# Tuning a minibinder against elongation factor Ts

The target was elongation factor Ts from *Methylacidiphilum infernorum*.

Target sequence: MANSLSVHLVKELREKTGAAIMDCKKALEVSKGDIDEAEKWLRQQGIAKAKKKSERLTPEGVIASYIHAGDKIGVLVEVNCETDFVARTPTFKELAKEVAIQIAAASPRFLSKEDIPKEVLDEERQKIIESLKGQNKEDLDKVVQEKLEKFIVDSCLLEQPFVKDQSITVRDLICQRIAQIGENIVVRRFVRFQLGEEIEN

Starting binder sequence: GRRRRRRRRRRREENNRKILALMEEQAEYLERAEAELERRFGDRDKFGGKQRRELSAFRERDYETKQAYEDRILELMAQ

All structures and outcomes here came from computed predictions of the interface, not from measurements.

## The binder's loop and the helix faces near target Ile21 and Met22

One would expect the first mutant, p.Arg44Leu, to bind more tightly than the starting design. In the binder's loop, Arg44 had formed a salt bridge with target Glu82 but lay against the equally positive target Arg56. Leucine gave up the bridge and kept the packing, while the backbone of binder Phe41 gained a hydrogen bond to that arginine. Relief of charge repulsion probably outweighed the lost bridge. This became the best design so far, and only predicted improvements were carried forward.

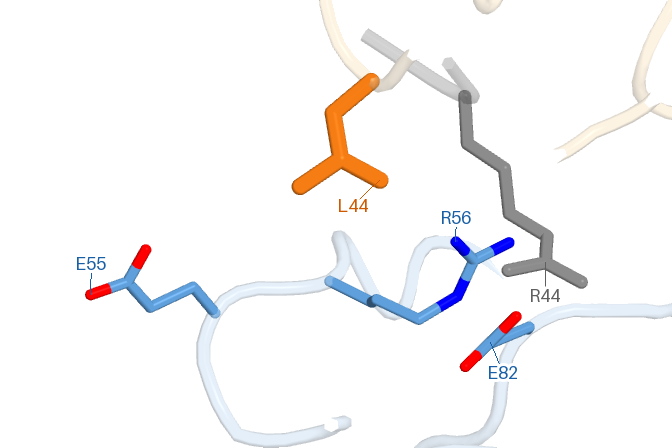
Close-up of p.Arg44Leu, with the old side chain gray, the new one orange, and target Glu55, Arg56 and Glu82 blue. The close-ups each come from a single predicted structure, whose polar contacts are dashed; some don't hold up in repeat predictions, and the text doesn't count them.

Under p.Ala27Met, predicted binding was essentially unaffected. Alanine, in the binder's first helix, had only grazed target Met22. Methionine rested against it, but the added contact brought no net benefit.

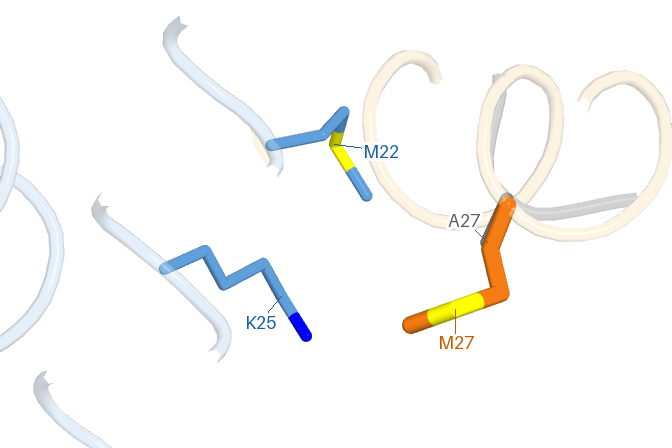
The p.Ala27Met replacement beside target Met22 and Lys25.

With p.Leu74Glu, the modelled complex stayed about as strong as before. This second-helix position exchanged hydrophobic contact with target Ile21 for a salt bridge to target Arg14, apparently an even trade.

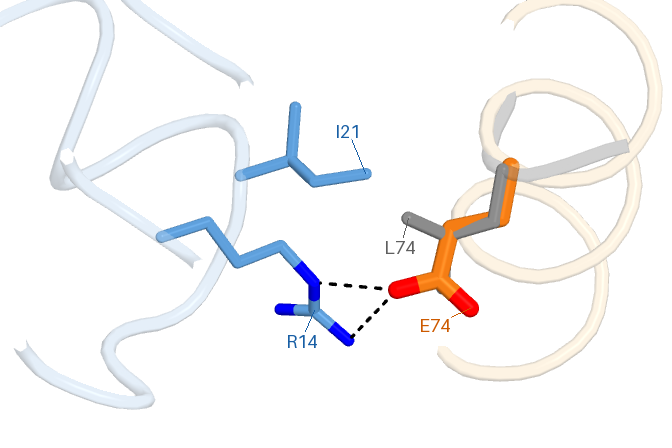
The p.Leu74Glu replacement with target Arg14 and Ile21.

For predicted binding, p.Ala27Ile was harmful. Like methionine, isoleucine reached target Met22, and both mutants lost the same contacts elsewhere, so those losses did not explain the difference. Isoleucine branches close to the backbone and may have been harder to accommodate than flexible methionine.

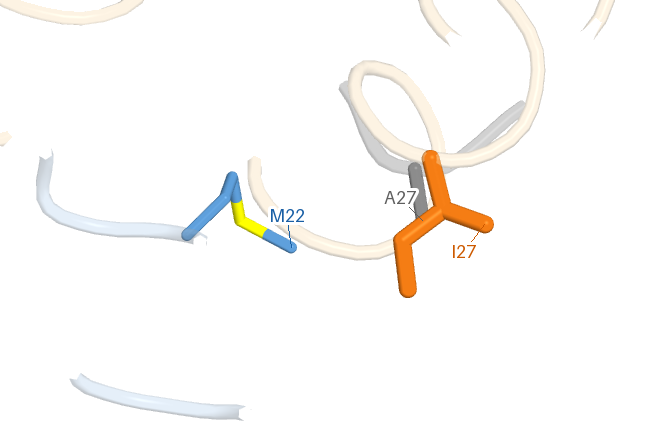
The p.Ala27Ile replacement next to target Met22.

Carrying p.Leu20Ser, the modelled complex appeared as stable as the best design so far. Leucine in the first helix had lain against target Asn3 and Val7, whereas serine touched target Ala2. A large hydrophobic side chain seemed dispensable here.

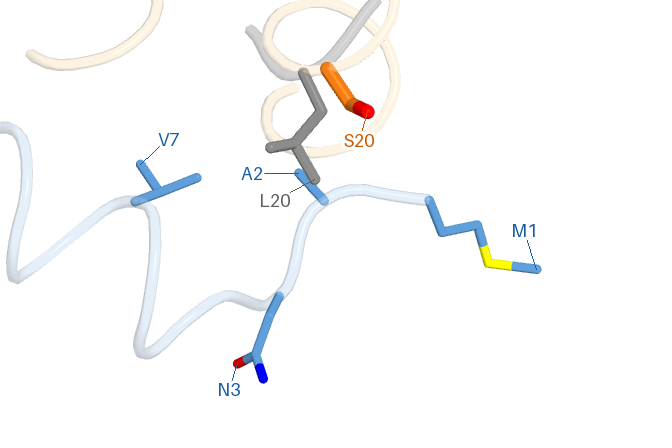
The p.Leu20Ser replacement with target Met1, Ala2, Asn3 and Val7.

## Around target Asp84, Met22 and Val7

The p.Ser56Tyr mutant would be expected to bind more weakly than the best design so far. Serine in the second helix had hydrogen-bonded to target Asp84 and the backbone of target Phe85. Tyrosine spread over target Thr83, Asp84 and Phe85 and bonded to the Asp84 backbone instead. The site probably suited a small side chain holding its hydroxyl near the helix.

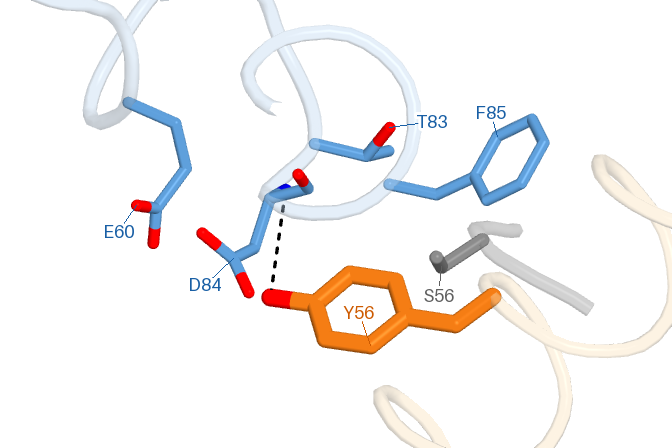
The p.Ser56Tyr replacement with target Glu60, Thr83, Asp84 and Phe85.

Under p.Gln26Tyr, computed binding was about the same. Both side chains leaned on target Met22 from the first helix, and the aromatic ring found no additional partner.

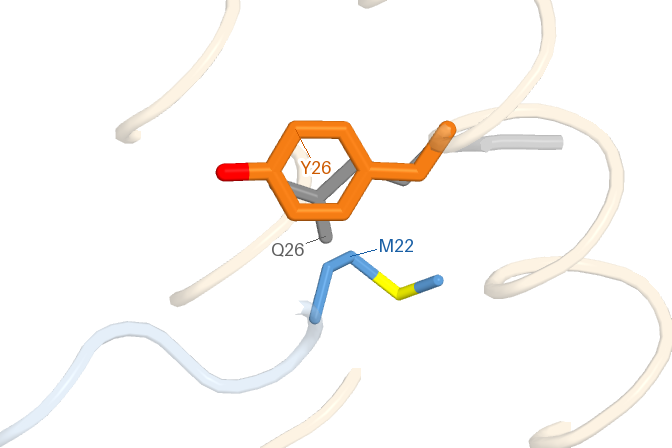
The p.Gln26Tyr replacement beside target Met22.

Owing to p.Ala27Gly, the complex was predicted to strengthen. Glycine, like alanine, scarcely reached target Met22, but nearby binder Met23 gained contact with target Ile21. Although glycine usually destabilizes helices, removing the methyl group may have let this one settle better against the target. The replacement joined p.Arg44Leu in the best design so far.

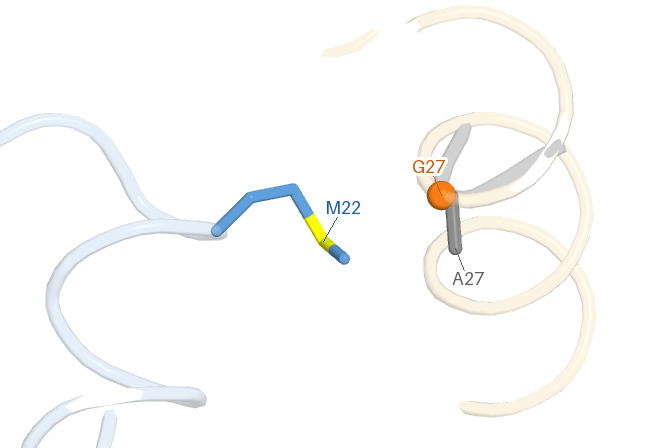
The p.Ala27Gly replacement near target Met22.

For predicted binding, p.Asn16Ser was inconsequential. The shorter side chain largely withdrew from target Val7, which asparagine had contacted from the first helix. Elsewhere, binder Arg59 gained packing against target Phe85 and Val86, perhaps compensating.

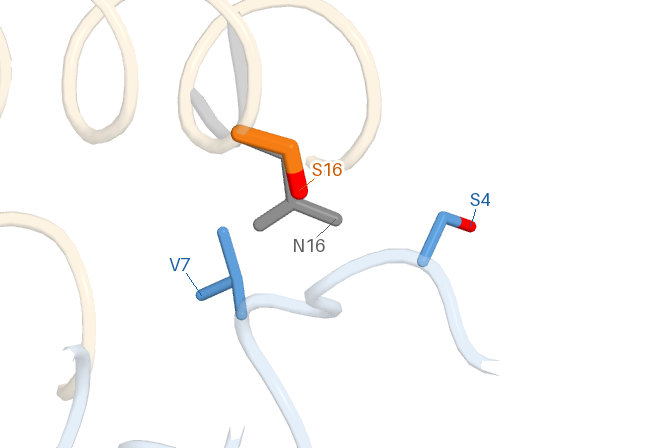
The p.Asn16Ser replacement with target Ser4 and Val7.

## The second helix and loop, near target Thr83, Glu183 and Leu57

Carrying p.Leu55Phe, the modelled complex appeared slightly more stable than the best design so far. The ring kept leucine's contact with target Thr83, and binder Arg59, a turn along the second helix, gained contact with target Phe85. The small benefit may have come from a snugger local fit. This replacement was carried forward too.

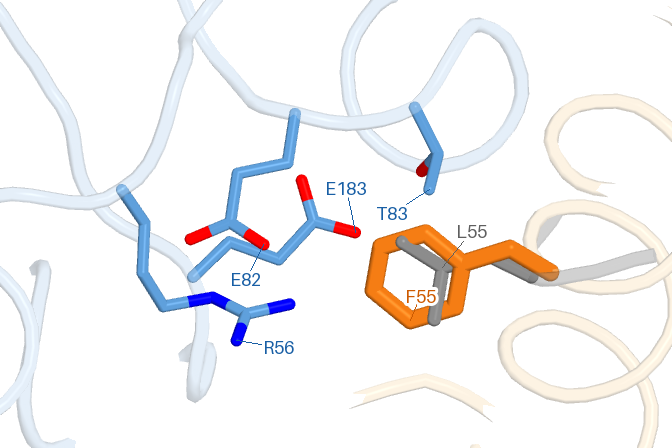
The p.Leu55Phe replacement with target Arg56, Glu82, Thr83 and Glu183.

One would expect p.Tyr63His to bind far more weakly than the best design so far. Tyrosine in the second helix had rested on target Phe85. Histidine kept that neighbor, added target Val86 and hydrogen-bonded to target Glu183. However, binder Phe55 left target Thr83, binder Phe41 lost its backbone bond, and binder Arg59 approached the positive target Arg56. The smaller, more polar ring may have won its new contacts at the cost of the wider fit.

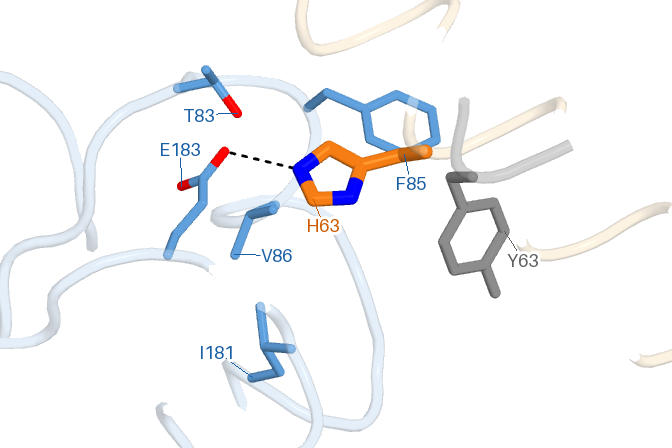
The p.Tyr63His replacement with target Thr83, Phe85, Val86, Ile181 and Glu183.

Under p.Asp45Asn, predicted binding hardly changed. The loop aspartate had no lasting partner, while asparagine touched target Leu57. That gain was possibly offset by losses elsewhere, including the bond from binder Phe41 to target Arg56.

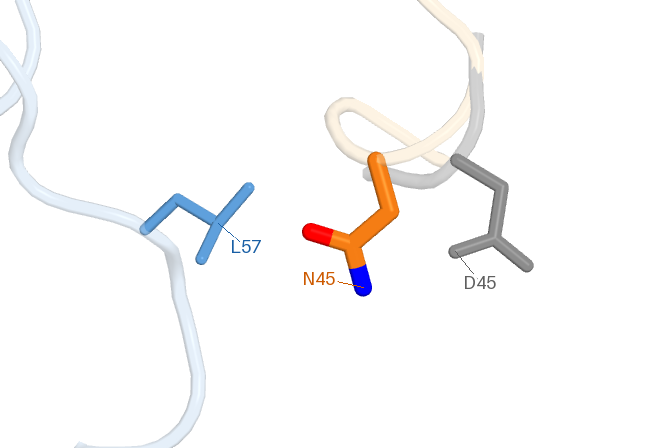
The p.Asp45Asn replacement beside target Leu57.

With p.Arg59Lys, the computed complex held about as well as before. From the second helix, arginine had contacted target Phe85 and Val86, hydrogen-bonded to the backbone of target Gly182 and formed a salt bridge with target Glu183. Lysine lay against target Thr83 and Glu183 and bonded to the backbones of target Ile181 and Gly182. A long, positive hydrogen-bond donor seemed sufficient, even without the bridge.

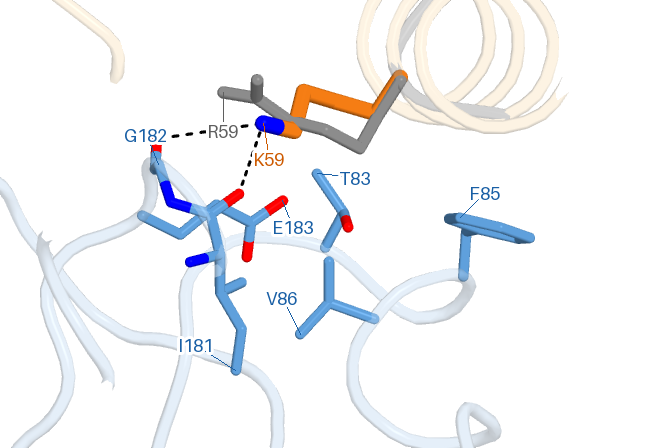
The p.Arg59Lys replacement with target Thr83, Phe85, Val86, Ile181, Gly182 and Glu183.

## The hydrophobic surface from target Val7 to Met22

For predicted binding, p.Ile19Val made little difference. Valine preserved this first-helix position's contact with target Val7, suggesting that isoleucine's extra carbon contributed little.

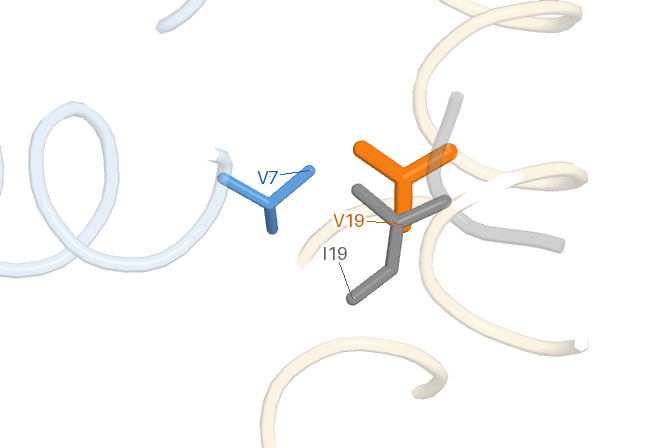
The p.Ile19Val replacement next to target Val7.

Carrying p.Ile73Phe, the modelled complex appeared less stable than the best design so far. Either side chain met target Ile21 from the second helix, but with phenylalanine, binder Met23 lost its hold on that residue, and binder Ser56 and Arg59 lost contacts with target Phe85. The bulkier ring may have displaced the binder.

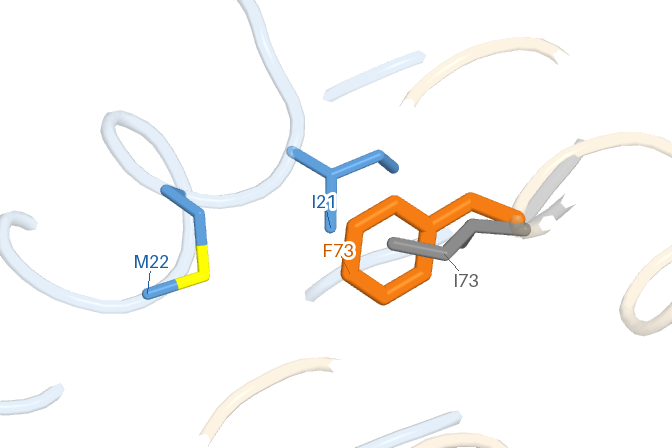
The p.Ile73Phe replacement with target Ile21 and Met22.

Tried again, now alongside binder Phe55, p.Asn16Ser was expected to bind slightly more weakly than the best design so far. Here asparagine had touched both Ser4 and Val7 of the target, while serine only brushed Val7. There may have been more to lose this time, a reminder that a replacement's effect can depend on its background.

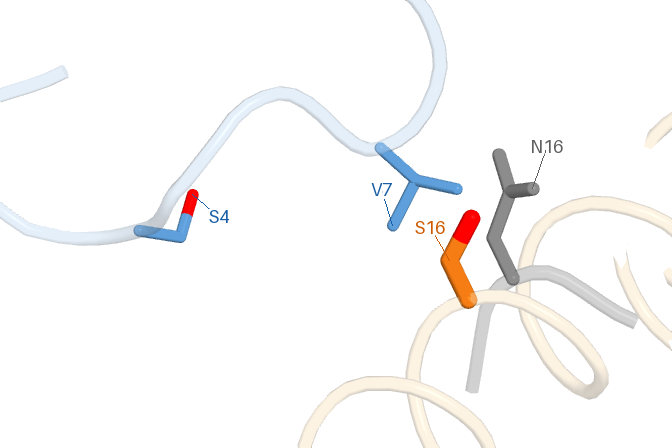
The p.Asn16Ser replacement beside target Ser4 and Val7.

Under p.Met23Phe, predicted binding was worse. Methionine in the first helix had nestled among target Val10, Ile21, Met22 and Lys25. Phenylalanine reached the same residues, but binder Glu70 lost its packing with target Ala20, as did binder Met77 with target Ile21. A rigid ring probably followed this surface less well than a flexible chain.

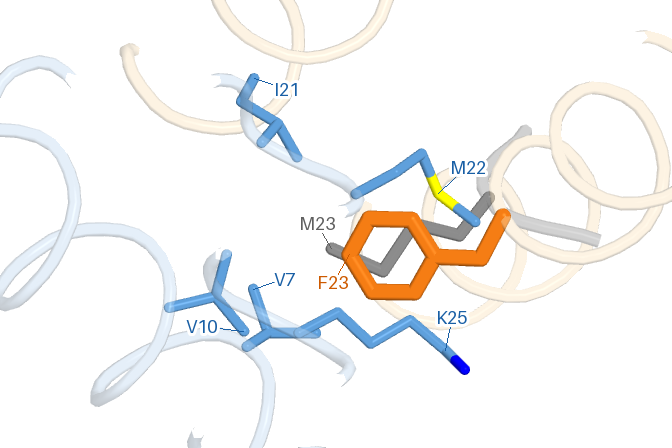
The p.Met23Phe replacement with target Val7, Val10, Ile21, Met22 and Lys25.

Owing to p.Met23Tyr, the modelled complex weakened. Tyrosine retained target Met22 and Lys25 but lost target Val10 and Ile21, and binder Asn16 and Leu20 parted from target Val7. This again suggested that an aromatic ring fitted the site poorly.

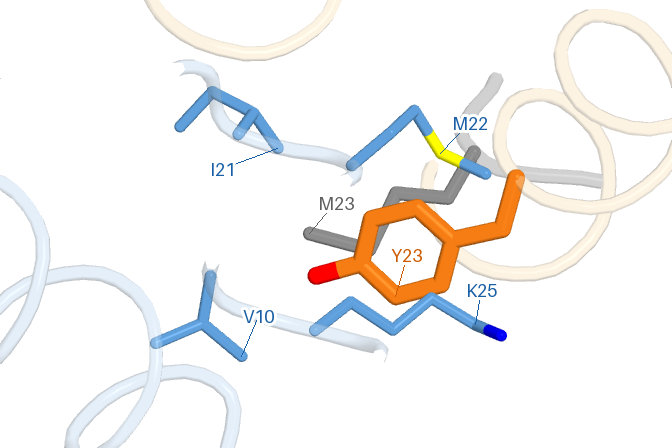
The p.Met23Tyr replacement with target Val10, Ile21, Met22 and Lys25.

## The target loop at Gly182 and Glu183

For predicted binding, p.Arg59Tyr was very harmful. The mutant could not be placed reliably on the target, so its contacts offered no explanation. Tyrosine lacks the charge and flexibility shared by arginine and lysine, which may have been needed to engage the target backbone at Gly182.

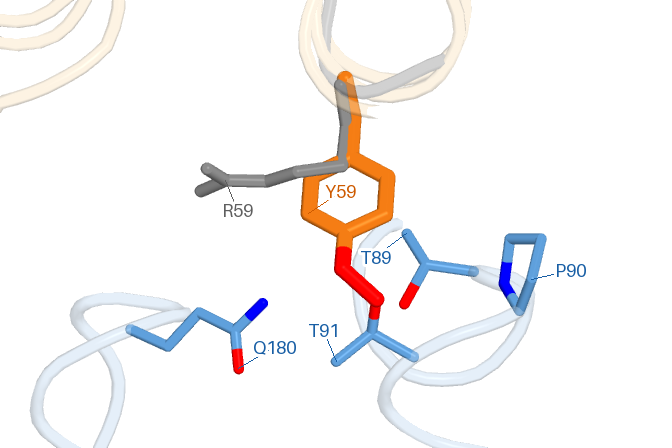
The p.Arg59Tyr replacement, with the old binder laid onto the new pose and target Thr89, Pro90, Thr91 and Gln180 drawn.

## The whole interface

The best design overall combined p.Arg44Leu, p.Ala27Gly and p.Leu55Phe. It was predicted to bind far better than the starting design, with moderate confidence in the modelled interface.

Final binder sequence: GRRRRRRRRRRREENNRKILALMEEQGEYLERAEAELERRFGDLDKFGGKQRREFSAFRERDYETKQAYEDRILELMAQ

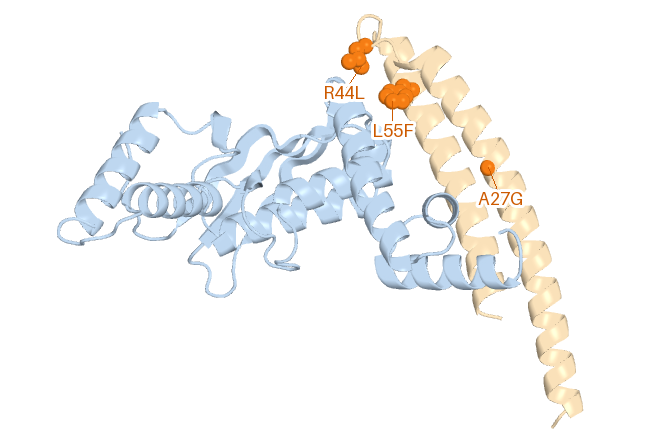
The final complex, with the target pale blue, the binder pale orange and the side chains that differ from the start as orange spheres.

The predictions favored a binder that covered two target patches. On the hydrophobic surface around target Val7, Val10, Ile21 and Met22, they preferred nonaromatic side chains at binder Met23 and Ile73, glycine at position 27 and, slightly, asparagine at 16. Binder Glu70, paired with target Arg14, and the nonpolar Leu30 and Met77 also contacted this patch but were never varied. Binder positions 19, 20, 26 and 74 tolerated the replacements tried.

Around target Thr83, Phe85 and Glu183, the predictions favored a small hydrogen-bonding serine at binder position 56, a flexible positive side chain at 59, tyrosine at 63 and, modestly, phenylalanine at 55. In the binder's loop, they preferred leucine to a positive charge at 44, near target Arg56. They disfavored isoleucine at binder position 27, the aromatic replacements at 23, 56 and 73, and above all histidine at 63 or tyrosine at 59.